Arginine side chains line this mostly helical site on thiamine kinase, interspersed with nonpolar valine, leucine and tryptophan. A binder therefore faces two chemistries at once: greasy surface that gains from burial, and positive charges that are costly to take out of water. All structures and binding outcomes here are computational estimates, and none has been measured.

Target sequence: MTYKTDPVLRRLIAQHHPAASAAGSFLPQAGLTGLTLKVSLAGQHWLARREAPSVVPFVNRRREQRILQRLAPAGLGPRVYGYTAPWLLLEWLDGETLSAAALTARLPELVALIGQLHHQPLSGYRLHLLPLLETYWQLCRQRSVGWLRALRTLRRQGEPRPLRLAPLHMDIHAGNVVDNQHRLQLIDWEYAADGDIALELMALCLSNALTDAQCTAVVHQYARDNQLAVEALRRQMTRWRPWLRVLIASWYQLRAEQSGDMTMISYAAEAWRRVDLRD

Starting minibinder, 94 residues: RRRRNPFAELLIQFLEDWEDEKGDAEGPDVRRLARKLLKALRDFADDPDASDDEIEEAMREIMDEFFDDNDNSDGLDELRDFMLELFDLVREFR

The two are predicted to dock like this:
């Protein structure tokens, strides 16, 4: 299937480069939540993201557009070129994504970037984890009693009151960090929302399998740089951990069911084991 | 097309998962009670109009009759406790 002749997409591109609309390449990119294309015309590159199917929780190209526009004065994400449903047109960021080893080696630089993000104005799109977790529960077919026990526990606890609200990226891993001439940049803002800074730091630690020592270093640096008490931040991150364990497991479970991918099935099984151990 | 009873279907799924986890460690009395419960639940799964209360009452009755006819064991107590927990959990999140 080719989107080279999609009139909405071509009109959107033409608004920014009329001469570039005549030819070029439209190459699919690896994506888990919808169709993403690298558009290359006359030596210029864009990222075109199509609205996700309705069965992808939380992902919304209009919200992604609006959050990126609010971050534009700080230069923290790709520039938005435009949105015309179902297409979001973004800047293609040059450079290479990090390896896992490079992410851990450059963790202090990444933590500083996260701090810079967290000082930006709120986007107005607040993340509410309990409804999101319940949406994953409703969408999945293979559901367990352990999952229900976890949801009941979280519902009874209620979401922690935020330590400090900020715009969050919520999907920070090596594949979403680009090194462009020795400067780190974040990509793939489809999960971005306002929330507690401690939630994002805990997500960073879990999604990248950071060691206890590495996560402790993250906490100490972030607290120092952002005028927080280390123990208050650590306690708040601990309160968010079970929420994130269920979110991660739920996400892998849904992707495994939608794809049948053996790698996703294996990741889901391990993520549920972590929920059951209450680590 | 054929509407199923979601309460019964989740109870079936979770009880079957519980039995799979037990494997060879499940005692014959526990296996027999679980099969009685599953048989009744499968009938309810075909009845979308059966209420959660009707289904729970039927399961409790099966368990009560079985315990009247059999000596208690840790395995049987464990299955009963599991079923009682399931009724509460599934009602909350169905």
């Amino acid at each position: 299937m080719t989107y080279k002749t999609d009139p909405v997409l071509r009109r959107l591109i033409a608004q920014h480069h009329p001469a570039a609309s005549a030819a070029g390449s439209f190459l699919p990119q690896a994506g888990l939540t919808g169709l993403t294309l690298k558009v290359s015309l006359a030596g210029q590159h864009w990222l075109a993201r199509r609205e996700a199917p309705s069965v992808v929780p939380f992902v919304n190209r209009r919200r992604e557009q609006r959050i990126l526009q609010r971050l534009a004065p700080a230069g923290l994400g790709p520039r938005v070129y435009g949105y015309t449903a179902p297409w979001l047109l973004l800047e293609w960021l040059d450079g290479e994504t990090l390896s896992a080893a490079a992410l851990t080696a450059r963790l202090p630089e990444l933590v500083a970037l996260i701090g810079q993000l967290h000082h930006q104005p709120l986007s107005g799109y607040r993340l509410h984890l309990l409804p999101l977790l319940e949406t994953y529960w409703q969408l999945c077919r293979q559901r367990s009693v352990g999952w229900l026990r976890a949801l009941r526990t979280l519902r009874r606890q209620g979401e922690p009151r935020p330590l400090r609200l900020a715009p969050l990226h919520m999907d920070i891993h090596a594949g979403n960090v680009v090194d462009n001439q020795h400067r780190l940049q974040l990509i793939d803002w489809e999960y971005a929302a306002d929330g507690d800074i401690a939630l994002e730091l805990m997500a960073l630690c879990l999604s990248n399998a950071l060691t206890d020592a590495q996560c402790t270093a993250v906490v100490h640096q972030y607290a120092r740089d952002n005028q927080l008490a280390v123990e208050a931040l650590r306690r708040q991150m601990t309160r968010w951990r079970p929420w994130l364990r269920v979110l991660i497991a739920s996400w892998y479970q849904l992707r495994a069911e939608q794809s049948g991918d053996m790698t996703m099935i294996s990741y889901a099984a391990e993520a549920w084991r972590r929920v059951d151990l209450r680590d | 097309r054929r509407r199923r009873n979601p309460f019964a279907e989740l109870l079936i799924q979770f009880l079957e998962d519980w039995e799979d986890e037990k494997g060879d460690a499940e005692g014959p009395d526990v296996r027999r009670l679980a099969r009685k419960l599953l048989k009744a639940l499968r009938d309810f799964a075909d009845d979308p109009d059966a209420s959660d209360d009707e289904i729970e009452e039927a399961m409790r009755e099966i368990m009560d009759e079985f315990f009247d006819d059999n000596d208690n064991s840790d395995g049987l107590d464990e299955l009963r406790d599991f079923m009682l927990e399931l009724f509460d959990l599934v009602r909350e999140f169905r």

Initially, binder helix 1 places F14 against target R143, S144, V145 and L148. Binder helix 4 supplies nonpolar F82, L86, L89 and F93, while its E85 and E92 pair with target arginines. Every mutation is in the binder and is made on, and compared with, the best design so far.

## Design 1

Up, down, or flat: binding after P6V/F14Y/V90N?

Prediction: Up. In helix 1, V6 meets target R141 and R143, where proline made no steady contact, and binder R4 gains a backbone hydrogen bond to R141. Y14 keeps only target V145, while N90 in helix 4 grazes the surface. The new helix 1 contacts plausibly outweigh those lost by binder F82, E85 and L86, though no single mutation can be credited. All three carry forward.

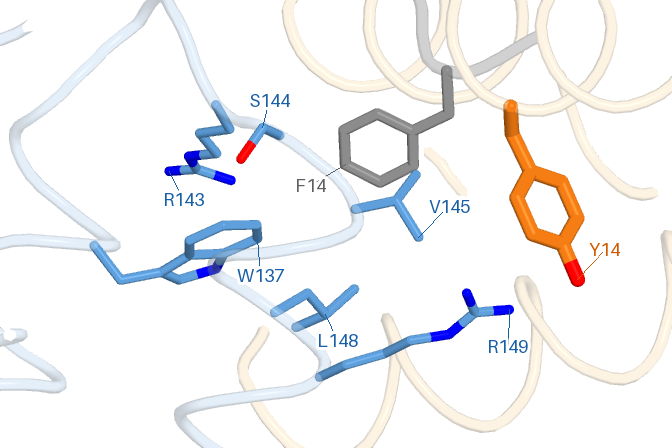
F14Y near target R143, V145 and L148, with the old side chain gray, the new one orange and target residues blue. Only one of the repeated predictions is pictured each time, with dashes for its possible hydrogen bonds; the discussion ignores those that don't recur across predictions.

## Design 2

True or false: relative to the best design so far, L10M/F67V/L89I would favor binding.

Prediction: True. M10 in helix 1 retains target W137, R143 and S144 but loses V145. I89 covers target L148 and R152 as leucine did, and position 67 in helix 3 stays outside the interface. Binder E85 gains a salt bridge to target R152, and binder L86 regains target V145, although binder Q13 loses its contacts. Reshaping these nonpolar side chains may seat helix 4 better. The set is kept.

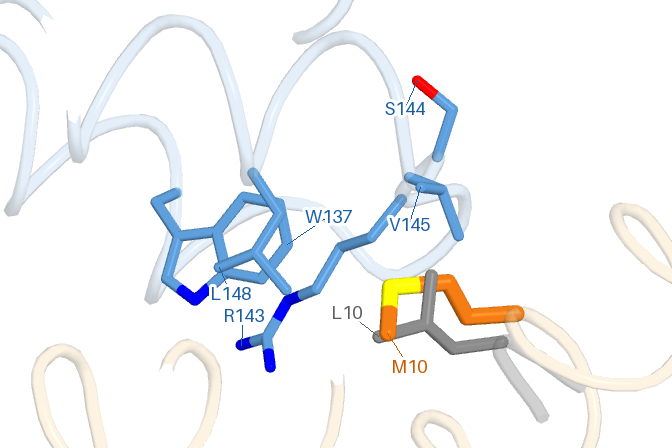
L10M beside target W137, R143, S144 and V145.

## Design 3

Could Y14A/L86W/N90E weaken the interaction with the target?

Prediction: Yes, it likely weakens it greatly. No reliable bound arrangement emerges. Binder Y14 and L86 previously shared target V145; alanine removes much of that cover, and tryptophan may crowd it. E90 also brings charge near nonpolar target W137 and L148. Any of these could contribute, and none is kept.

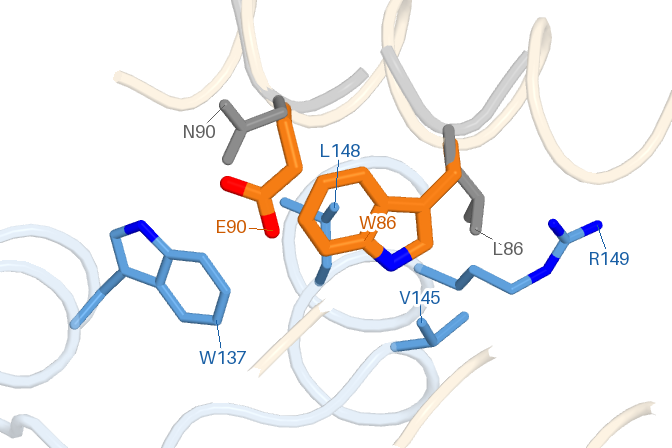
L86W/N90E overlaid on the earlier pose, with target W137, V145, L148 and R149.

## Design 4

Does the V6W/L86W/E92W variant hold on to the target more tightly?

Prediction: Seemingly not; its grip loosens sharply. Its placement is too uncertain to assign contacts. Tryptophan cannot reproduce the salt bridge from binder E92 to target R152, and large rings may fit poorly where binder V6 and L86 met target R141, R143 and V145. The variant is dropped.

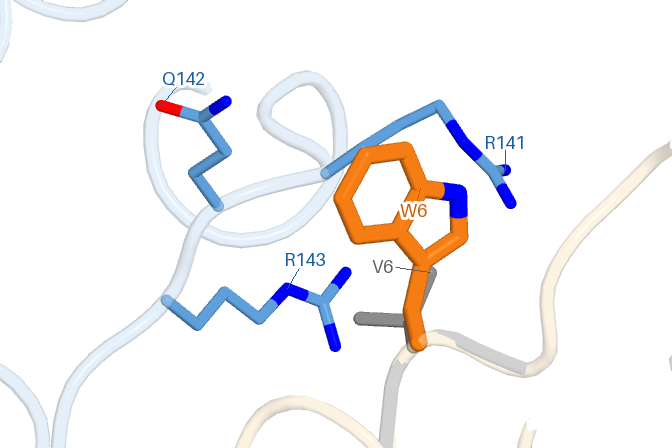
V6W superimposed on the earlier pose, beside target R141, Q142 and R143.

## Design 5

Does binding go up, go down or stay flat after N90R/E92Q/F93L?

Prediction: Far down, with no convincing complex. Binder F93 had nestled among target E134, L148, L151, R152 and R155, a space leucine may fill less well. The other mutations add a positive charge and remove a negative one near an arginine-rich surface. These possible costs cannot be separated, and the set is discarded.

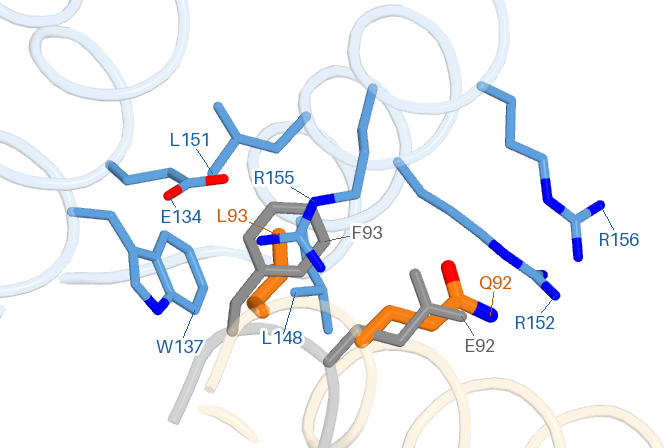
F93L/E92Q placed on the earlier pose, among target E134, L148, L151, R152 and R155.

## Design 6

True or false: D68N would favor binding to the target.

Prediction: False; binding would be about the same. Neither aspartate nor asparagine at this helix 3 position makes steady target contact, which probably explains the indifference. Binder R3 picks up contact with target R141 without evident benefit. D68 stays.

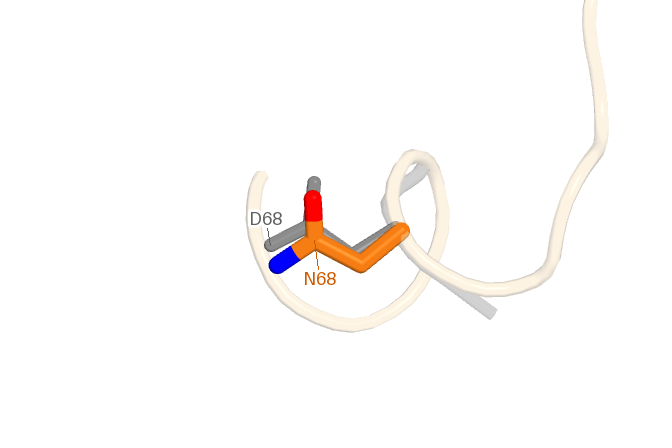
D68N, with no target residue near enough to draw.

## Design 7

Could R4E/V6D/R94N weaken the interaction?

Prediction: Yes, probably severely. Acids might seem suited to target R141 and R143, yet the variant finds no dependable docking position. Binder V6 had rested against those arginines, and aspartate may be a poor substitute along their hydrocarbon stems. In the binder's terminal loops, R4 had a backbone hydrogen bond to target R141 and R94 only brushed target Q138; their replacements may also matter. None carries forward.

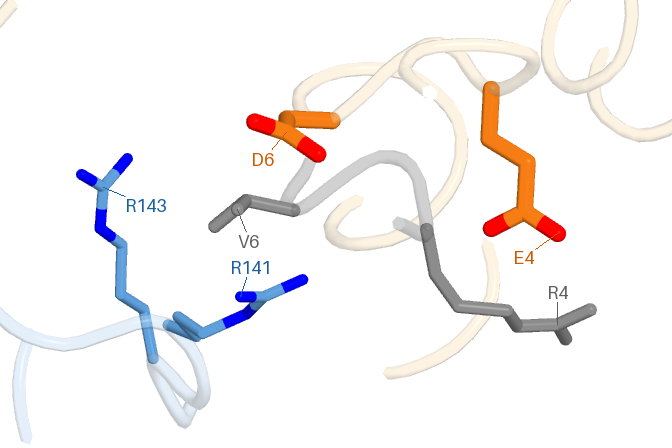
V6D/R4E with target R141 and R143.

## Design 8

Does the L86I variant hold the target more tightly?

Prediction: Seemingly yes. This helix 4 position still touches target V145, and binder M10 now reaches that valine too. Isoleucine has leucine's size but branches nearer the backbone, so this isolated gain suggests a better match of shape. I86 is kept.

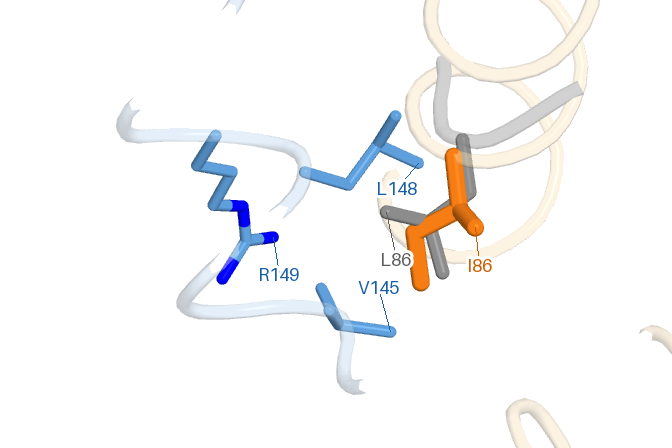
L86I beside target V145, L148 and R149.

## Design 9

Up, down, or flat: binding after L37K?

Prediction: Down, by a lot. L37 in helix 2 has no steady target contact, so contacts do not explain why the variant lacks a well-defined complex. A charged lysine might disturb the binder's own helical packing. L37 stays.

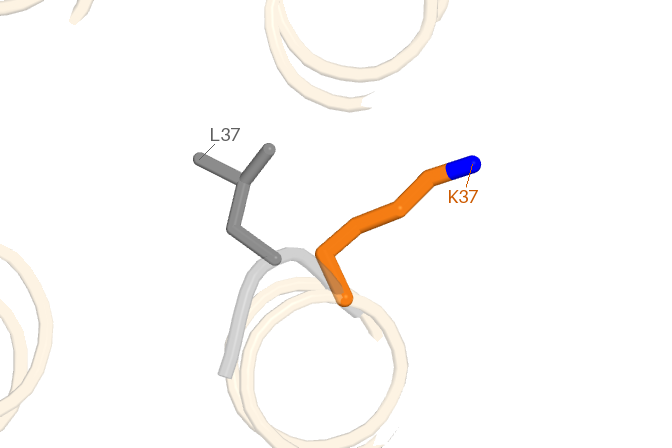
L37K overlaid on the earlier pose, with no target residue close enough to show.

## Design 10

True or false: Q13S/D47N/D77Q would improve on the binding of the best design so far.

Prediction: False; binding would be essentially unchanged. These positions, in helix 1, a loop and helix 4, make no lasting target contact before or after. Such polar exchanges appear tolerated, but are not adopted.

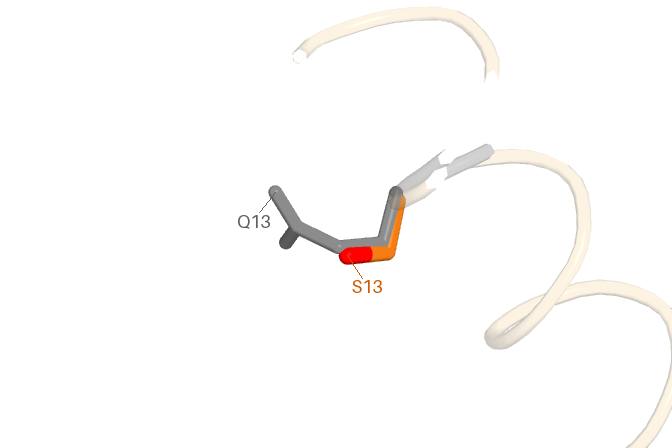
Q13S, with no target residue within drawing range.

## Design 11

Could V30A/L76A/F82E weaken the interaction with the target?

Prediction: Unlikely; it should strengthen it. In helix 4, F82 only skimmed target R149, whereas E82 forms a salt bridge with it. That pairing is a plausible cause, although the alanines in helices 2 and 4, both outside the interface, could act indirectly. All three carry forward.

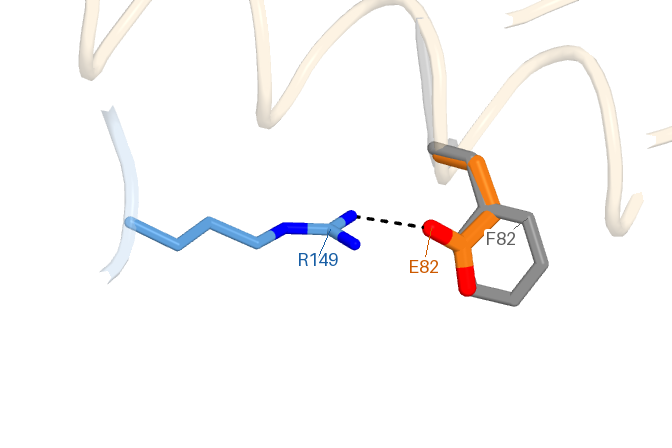
F82E and target R149.

## Design 12

Does the R4D/I86Y/E92Q variant grip the target more firmly?

Prediction: Seemingly not; its hold is much looser, and its bound position is unresolved. Tyrosine may be too bulky where binder I86 met target V145, echoing the designs containing L86W. Binder R4 and E92 had made backbone hydrogen bonds to target R141 and R155, respectively, so position 86 cannot take sole blame. The set is dropped.

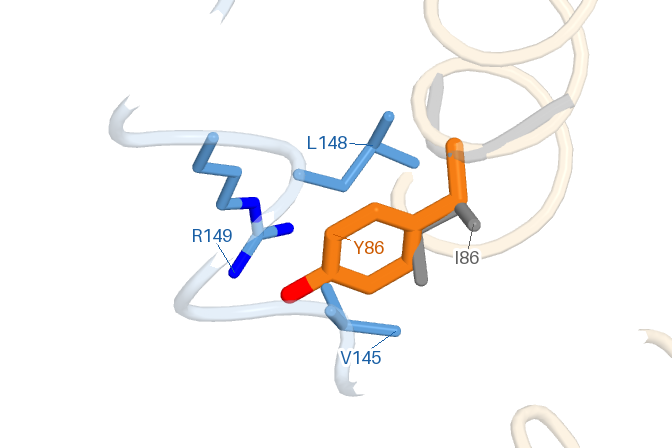
I86Y superimposed on the earlier pose, near target V145, L148 and R149.

## Design 13

Is binding up, down or flat after V6W alone?

Prediction: Down. W6 touches target R141 and Q142, where valine touched R141 and R143. Binder R4 loses its backbone hydrogen bond to target R141, and binder M10 loses target W137. The larger ring apparently unsettles neighboring contacts, and V6 stays.

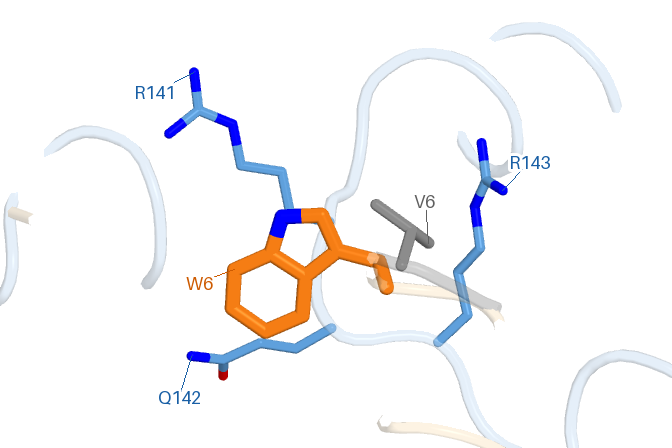
V6W with target R141, Q142 and R143.

## Design 14

True or false: Y14F/E85L/F93R would favor binding.

Prediction: False; it would strongly disfavor binding. The binder docks differently, with F14 against target W137, V145 and L148. L85 touches target L148, R152 and R155 but cannot make glutamate's salt bridges to R149 and R152. R93 meets only target Q138, abandoning phenylalanine's broad seat. The new nonpolar contacts apparently fail to offset these losses, and the variant is set aside.

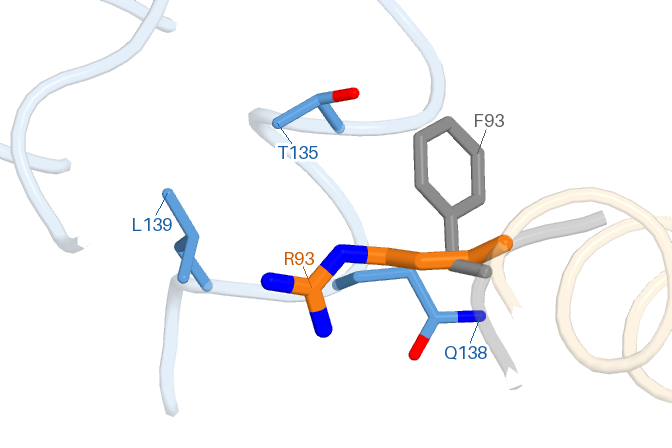
F93R with target T135, Q138 and L139, the old binder overlaid on the new pose.

## What this target wants

Design 11 is the best overall, with a confidently modelled interface and far better predicted binding than the start. It carries P6V/L10M/F14Y/V30A/F67V/L76A/F82E/L86I/L89I/V90N.

Final sequence: RRRRNVFAEMLIQYLEDWEDEKGDAEGPDARRLARKLLKALRDFADDPDASDDEIEEAMREIMDEFVDDNDNSDGADELRDEMLEIFDINREFR

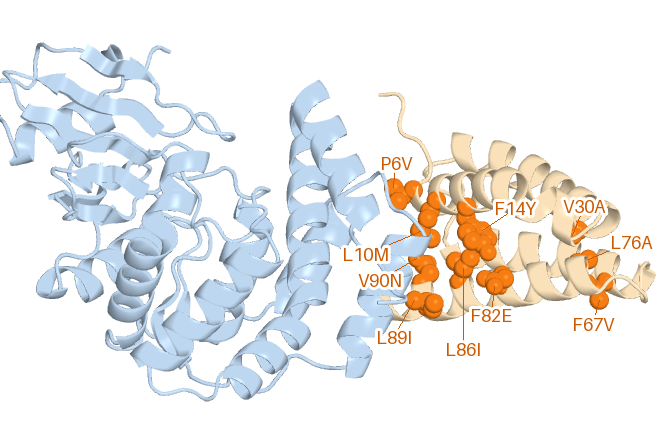
The final complex, with the target pale blue, the binder pale orange and side chains that differ from the start as orange spheres.

The predictions favor a closely fitted nonpolar interface built from binder helices 1 and 4. Compact V6 lies against target R141 and R143, beside the backbone hydrogen bond from binder R4. Flexible M10, aromatic Y14 and branched I86 gather around target V145, while binder I89 and aromatic F93 cover target L148 and R152. Binder glutamates 82 and 85 pair with target R149, the latter also with R152, and binder E92 makes a backbone hydrogen bond to target R155.

Single mutations support isoleucine over leucine at binder position 86, valine over tryptophan at 6, and leucine over lysine at 37. Less certainly, because the mutations came in groups, the predictions favor avoiding large aromatics at 86, acids at 4 and 6, and replacement of E85, E92 or F93.